User: How does this starting nanobody sit on its target, acetolactate synthase from Donghicola?

Target: MSVVRISVFVALFGAATTAAGQEGAPTVPSGLDLSLQEVILENLPDGKVQARYRYLAPDLADAGYDRVAGDFPALCDQYALPELTGQGHDVAHIILSMSDRPVVFGDSDPEAVQFFEAFSVTDATCVWEAF

Starting design: QVQLVESGGGLVQAGGSLRLSCAASGYISNIRAVGWFRQAPGKEREGVAAMNLADGTTLYADSVKGRFTISRDKGKNTVYLQMDSLKPEDTATYYCAAAGVSNDYGEWDHWGQGTQVTVSS

Computed backbone of the complex, before any changes:
Amino acid sequence: MSVVRISVFVALFGAATTAAGQEGAPTVPSGLDLSLQEVILENLPDGKVQARYRYLAPDLADAGYDRVAGDFPALCDQYALPELTGQGHDVAHIILSMSDRPVVFGDSDPEAVQFFEAFSVTDATCVWEAF
Amino acid sequence: QVQLVESGGGLVQAGGSLRLSCAASGYISNIRAVGWFRQAPGKEREGVAAMNLADGTTLYADSVKGRFTISRDKGKNTVYLQMDSLKPEDTATYYCAAAGVSNDYGEWDHWGQGTQVTVSS
């Protein structure tokens, strides 16, 4: 029983915690399967936070940017911003990415298909940001 | 490769208006945003206005809000910058630019040659 309880606790947070998609894969307008690879937080000089939400989308190359373009504001407003504010962050910028394969942040992979969008936060809403 | 050509620059008195055009040609696929940048002598290049091509959302630098309007003609692959209530501080070379779908935040990889706007006092 004690050994089984220890194994049960490992199973409670093992593979499920490494696959954010298992605990609540985001639902997006395109219907594309997404899972969260990682979140990178950076403190800015004014005490605000910049966050990068890096998603995996194995079918991204076949889907193409036009199909998933509307997913970025949905991910920002419905998933990233609520999570960050629920954690107590004062959020300045949210950068979202999708990749068809894992890419280490800061590396380039010429065979990977990756798309990006960025948002600032105004009135608790994600507002598209270009510069 | 996308080619961007600006036109419509010139000399105008303060309080006047100009309309810049940016004609796009070549391969236009995989472009998510177009925009206008400017560089005054001795200054860094700065973003002026941008448009998201997926949904038409626009964004403006604080210094030009309410005076400048970015727009596009979907049928002509042309982007415009309407500049009203011009000030001497708006004097700069204006560049059209485009960002690809794979460009990270703040990265723009297609640039025009620039068109000069000079606003006299």

Advisor: All structures and binding outcomes here are computed, not measured. In the binder's CDR1, Arg32 forms a salt bridge with target Glu117. CDR2 gathers around target Trp128 and Phe131, while CDR3 follows the target strand carrying Phe116 and reaches the chain's end. This design is our first reference.

User: Does the binder bind better with Met51Tyr+Ala54Ile+Tyr105Ile+Trp108Phe?

Advisor: No, predicted binding is far worse. Binder Tyr105 and Trp108 normally supply packing and hydrogen bonds near the target's tail, and both replacements lack polar side-chain groups. No reliable pose emerges, and no single substitution can be blamed.

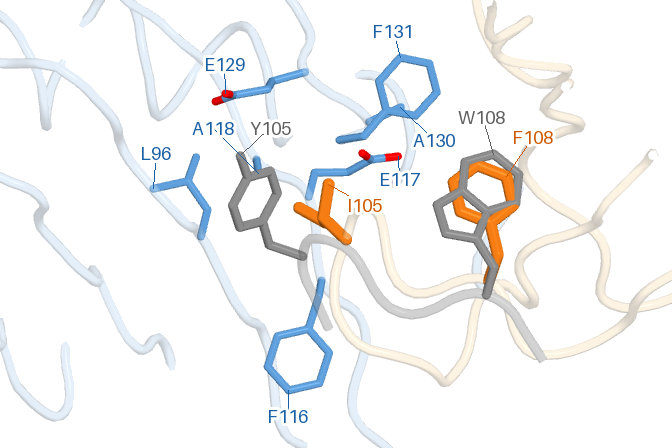
Tyr105Ile and Trp108Phe overlaid on the reference pose near target Glu129 and Ala130, with old side chains gray, new ones orange and target residues blue. These views use one predicted model apiece and draw its polar contacts as dashes; the description keeps to bonds found in a majority of the models.

User: Does Tyr105Arg weaken binding?

Advisor: Yes, it is predicted to. The tyrosine rests against target Ile95 and Ala118 and hydrogen-bonds to Glu129. Arginine's placement is uncertain, but its charge may suit that nonpolar patch poorly.

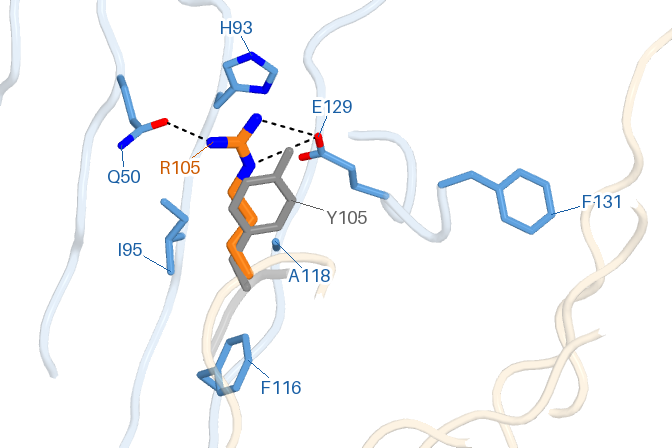
Tyr105Arg near target Ile95, Ala118 and Glu129.

User: Would Leu59Arg+Ser102Arg+Asn103Leu+Asp104Gln be a step backward?

Advisor: No, the prediction is more like standing still. Binder Arg59 gains a hydrogen bond to target Trp128's backbone, perhaps offsetting the loss of several CDR3 hydrogen bonds and the salt bridge to target Arg52.

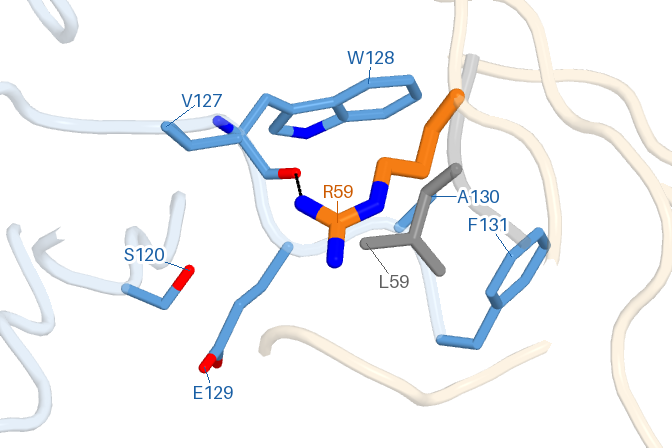
Leu59Arg near target Trp128, Ala130 and Phe131.

User: True or false: relative to the reference, Thr57Ile would favor binding.

Advisor: False; it is expected to disfavor binding. The threonine lies against target Trp128. Isoleucine may be too bulky there, though no dependable pose confirms this.

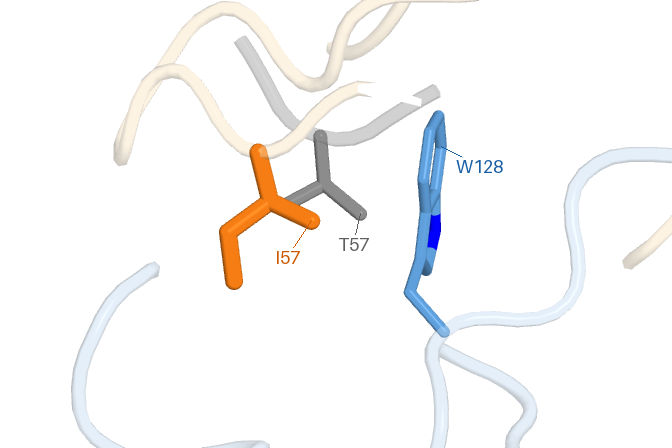
Thr57Ile beside target Trp128.

User: Is Arg32Asn+Ala50Leu+Val101Met+Asp104Glu likely to hurt the interaction?

Advisor: Yes, the predicted harm is large. The pose is unresolved, but asparagine cannot keep the salt bridge to target Glu117, and larger residues at binder positions 50 and 101 might crowd the target's aromatic rings.

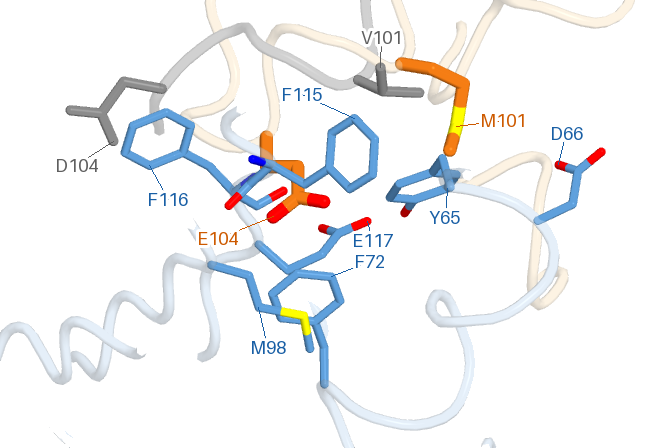
Val101Met and Asp104Glu overlaid on the reference pose near target Tyr65, Phe115 and Phe116.

User: Does the binder bind better with Asp55Leu?

Advisor: Yes, predicted binding is far better, and this becomes the reference. The CDR2 aspartate has no stable contact, whereas leucine meets Ala69 and Pro73 on a target helix. Binder Asn52 also gains hydrogen bonds to target Tyr65 and Glu117. Together with the newly covered nonpolar surface, these apparently outweigh CDR3's lost bonds to target Arg52, Phe116 and Glu129.

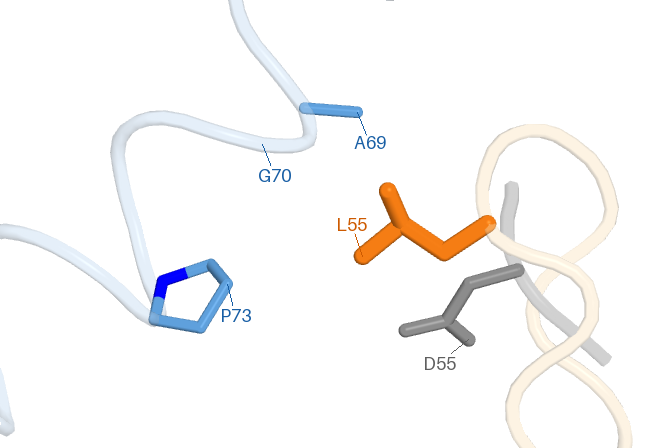
Asp55Leu near target Ala69, Gly70 and Pro73.

User: Does Arg32Gln weaken binding?

Advisor: Yes, sharply, in the prediction. Glutamine still touches target Tyr65 and hydrogen-bonds to Glu117 and Phe116's backbone, but the salt bridge is gone. Neutral hydrogen bonds seem a poor replacement for the charge pair.

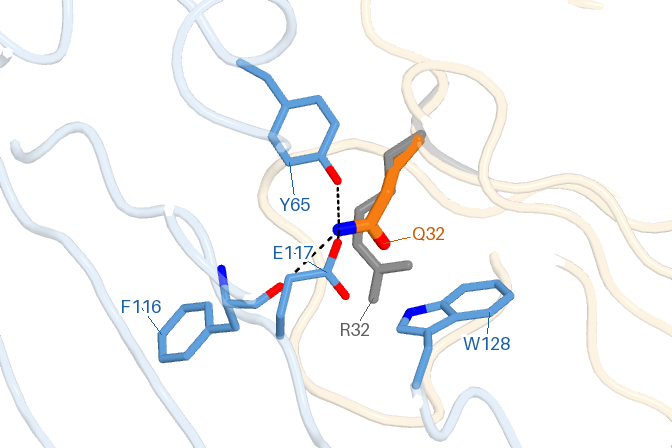
Arg32Gln near target Tyr65, Phe116 and Glu117.

User: Would Tyr105Gly be a step backward?

Advisor: Yes, modelled binding worsens greatly. Glycine gives up the packing against target Ile95 and Ala118 and only grazes Phe116. Having no side chain, it may also loosen CDR3.

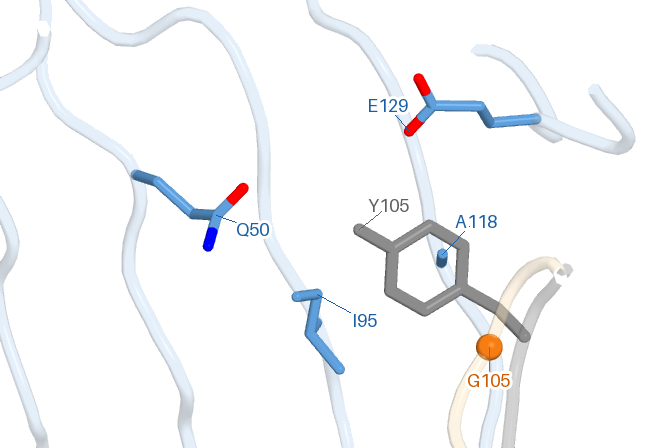
Tyr105Gly near target Ile95 and Ala118.

User: True or false: Asp104Asn would favor binding.

Advisor: True, by prediction, and the reference now includes it. Both residues lie against target Phe116, and binder Leu55 adds contact with target Gly70. With the salt bridge to target Arg52 already absent, a neutral amide may be easier to bury than an unpaired charge.

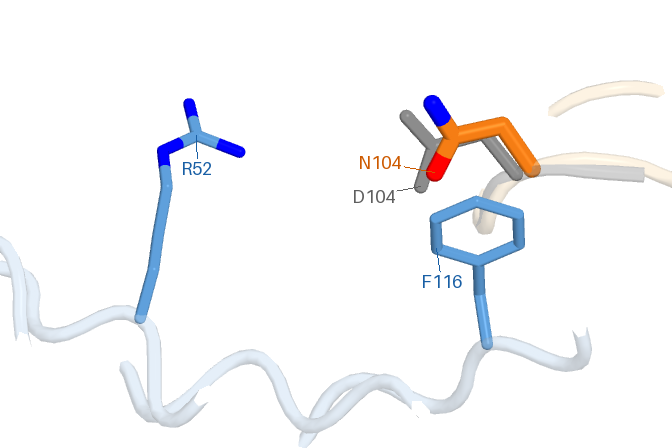
Asp104Asn near target Arg52 and Phe116.

User: Is Arg32Tyr likely to hurt the interaction?

Advisor: Yes, it is predicted to hurt badly. Tyrosine keeps contact with target Tyr65 but loses Glu117. As with glutamine, the missing positive charge is the likely cause.

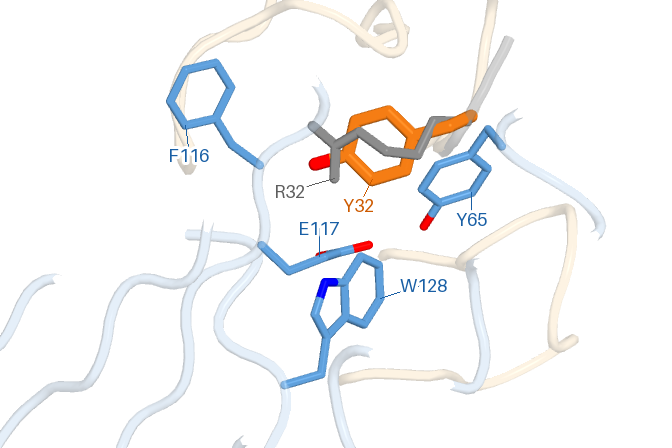
Arg32Tyr near target Tyr65 and Glu117.

User: Does the binder bind better with Ala50Leu+Leu55Tyr+Asn104Arg+Tyr105Ser?

Advisor: No, computed binding is far worse. The design adds bulk facing target Trp128 and the helix while shrinking the side chain that covers target Ile95 and Ala118. Without a trustworthy pose or separate substitutions, the cause stays open.

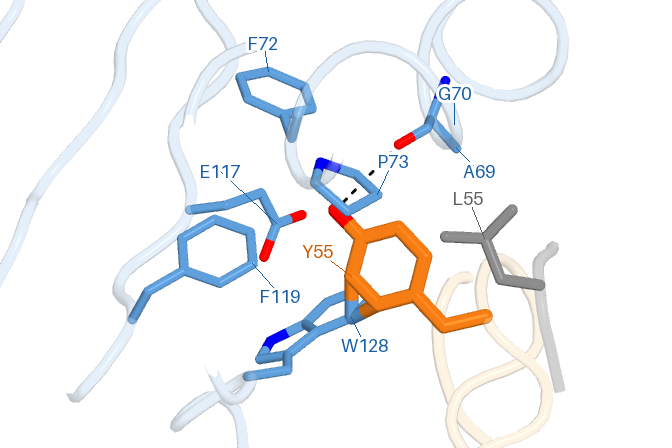
Leu55Tyr near target Ala69, Gly70 and Pro73.

User: Does Arg32Asp+Leu55Val+Ser102Ile+Tyr105Phe weaken binding?

Advisor: Yes, predicted binding falls steeply. Aspartate could repel target Glu117, and valine may fall short of the helix, but the pose is uncertain and the effects are entangled.

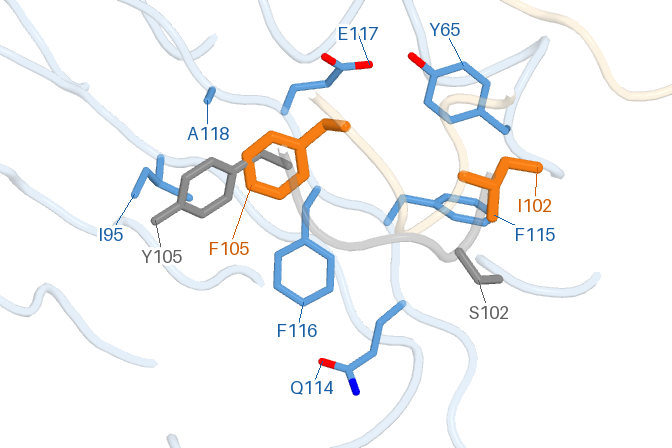
Tyr105Phe and Ser102Ile near target Ile95, Gln114 and Phe116.

User: Would Ala33Thr be a step backward?

Advisor: No, expected binding stands still, so alanine stays. Either residue leans on target Trp128, and threonine's hydroxyl finds no new target partner.

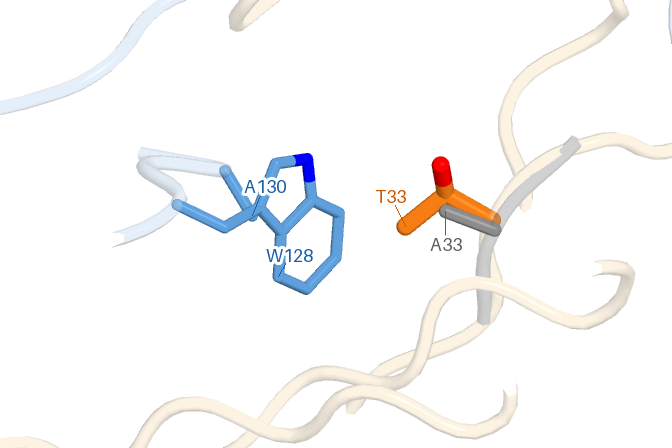
Ala33Thr near target Trp128 and Ala130.

User: True or false: Asn104Pro would favor binding.

Advisor: False; it strongly disfavors binding in the model. Contact with target Phe116 fades, as do those of binder Leu55 with target Gly70 and binder Trp108 with target Phe131. Despite new hydrogen bonds elsewhere, proline may bend CDR3 unfavorably here.

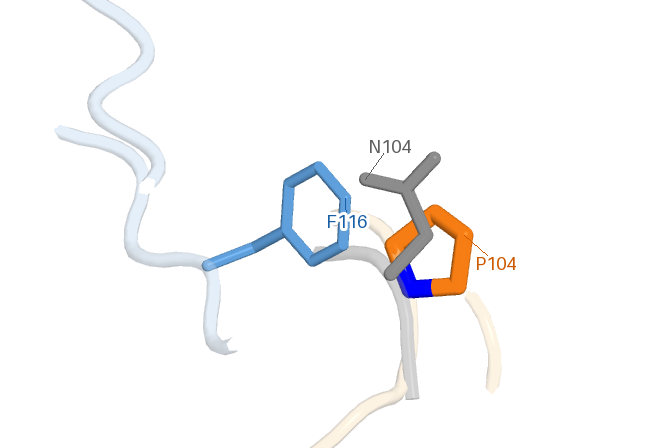
Asn104Pro beside target Phe116.

User: Is Val34Met+Asn103Ser+Tyr105Pro+Gly106Asp likely to hurt the interaction?

Advisor: No, it is predicted to help, and all four substitutions enter the reference. Binder Pro105 trades target Ile95 for Phe116 and Glu117 while keeping Ala118, and binder Ser102 regains a hydrogen bond to target Gln114's backbone. The other new residues touch the target little or not at all. Proline's compact ring may fit the strand well, but it cannot take sole credit.

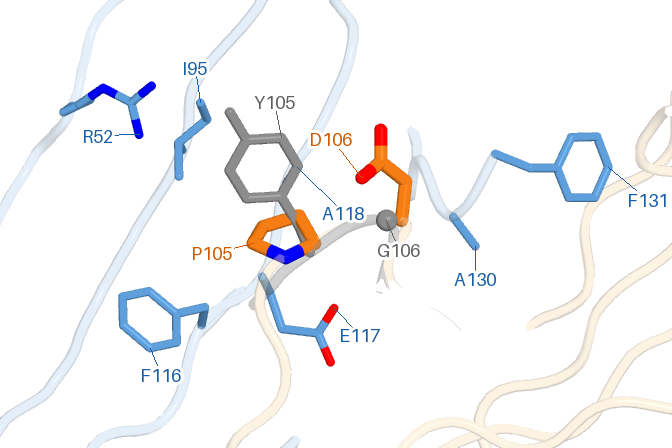
Tyr105Pro and Gly106Asp near target Phe116, Glu117, Ala118 and Ala130.

User: Does the binder bind better with Asp106Leu?

Advisor: No, predicted binding is about the same, so aspartate stays. It only brushes target Ala130, whereas leucine settles against Glu129 and Ala130. Binder Pro105 loses contact with target Glu117, however, perhaps cancelling the gain.

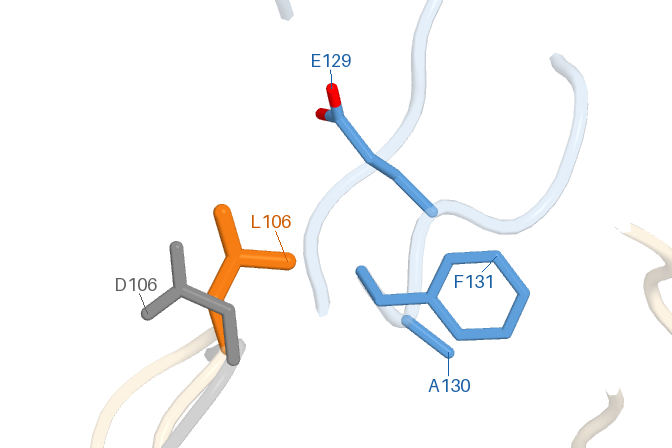
Asp106Leu near target Glu129, Ala130 and Phe131.

User: Does Ala54Pro weaken binding?

Advisor: No, modelled binding looks unaffected, and the reference stands. Alanine touches target Asp66, and proline adds target Tyr65 and Ala69. The contacts do not explain why this brings no benefit.

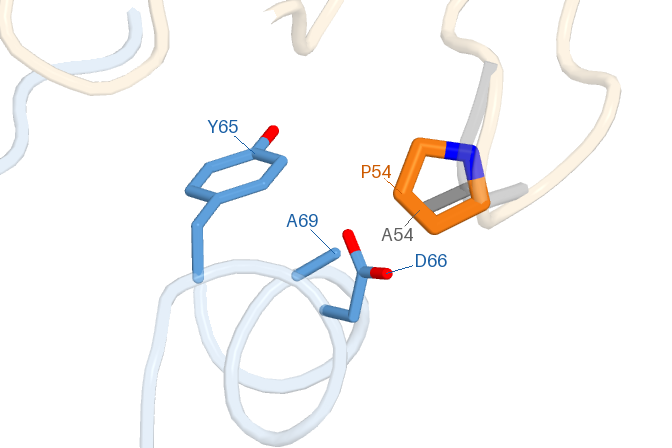
Ala54Pro near target Tyr65, Asp66 and Ala69.

User: Which design is best overall, and what does this target want?

Advisor: The best carries Val34Met+Asp55Leu+Asn103Ser+Asp104Asn+Tyr105Pro+Gly106Asp. Its interface is confidently modelled, and it is predicted to bind far better than the start.

Final design: QVQLVESGGGLVQAGGSLRLSCAASGYISNIRAMGWFRQAPGKEREGVAAMNLALGTTLYADSVKGRFTISRDKGKNTVYLQMDSLKPEDTATYYCAAAGVSSNPDEWDHWGQGTQVTVSS

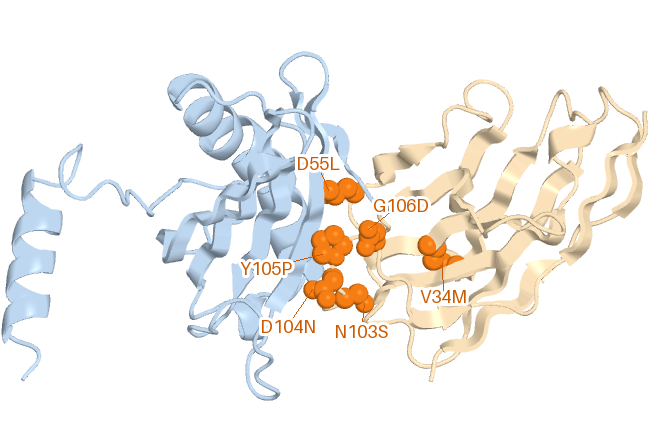
The final complex, with the target pale blue, the binder pale orange and substituted side chains as orange spheres.

The predictions favor arginine at binder position 32 to pair with target Glu117, leucine at 55 to cover the helix around target Ala69, and neutral asparagine at binder position 104. At 105, they favor a ring that packs against target Ala118: tyrosine, or proline with its accompanying substitutions.

Binder Ala33, Ala50, Asn52, Thr57 and Leu59 surround target Trp128, while binder Phe37, Val101 and Trp108 supply nonpolar contacts to target Phe131, Phe115 and Ala130, respectively. Extra contact from binder positions 54 or 106 brings no predicted gain.

In the binder, the predictions argue against removing the positive charge at 32, or placing isoleucine at 57, proline at 104, or glycine or arginine at 105.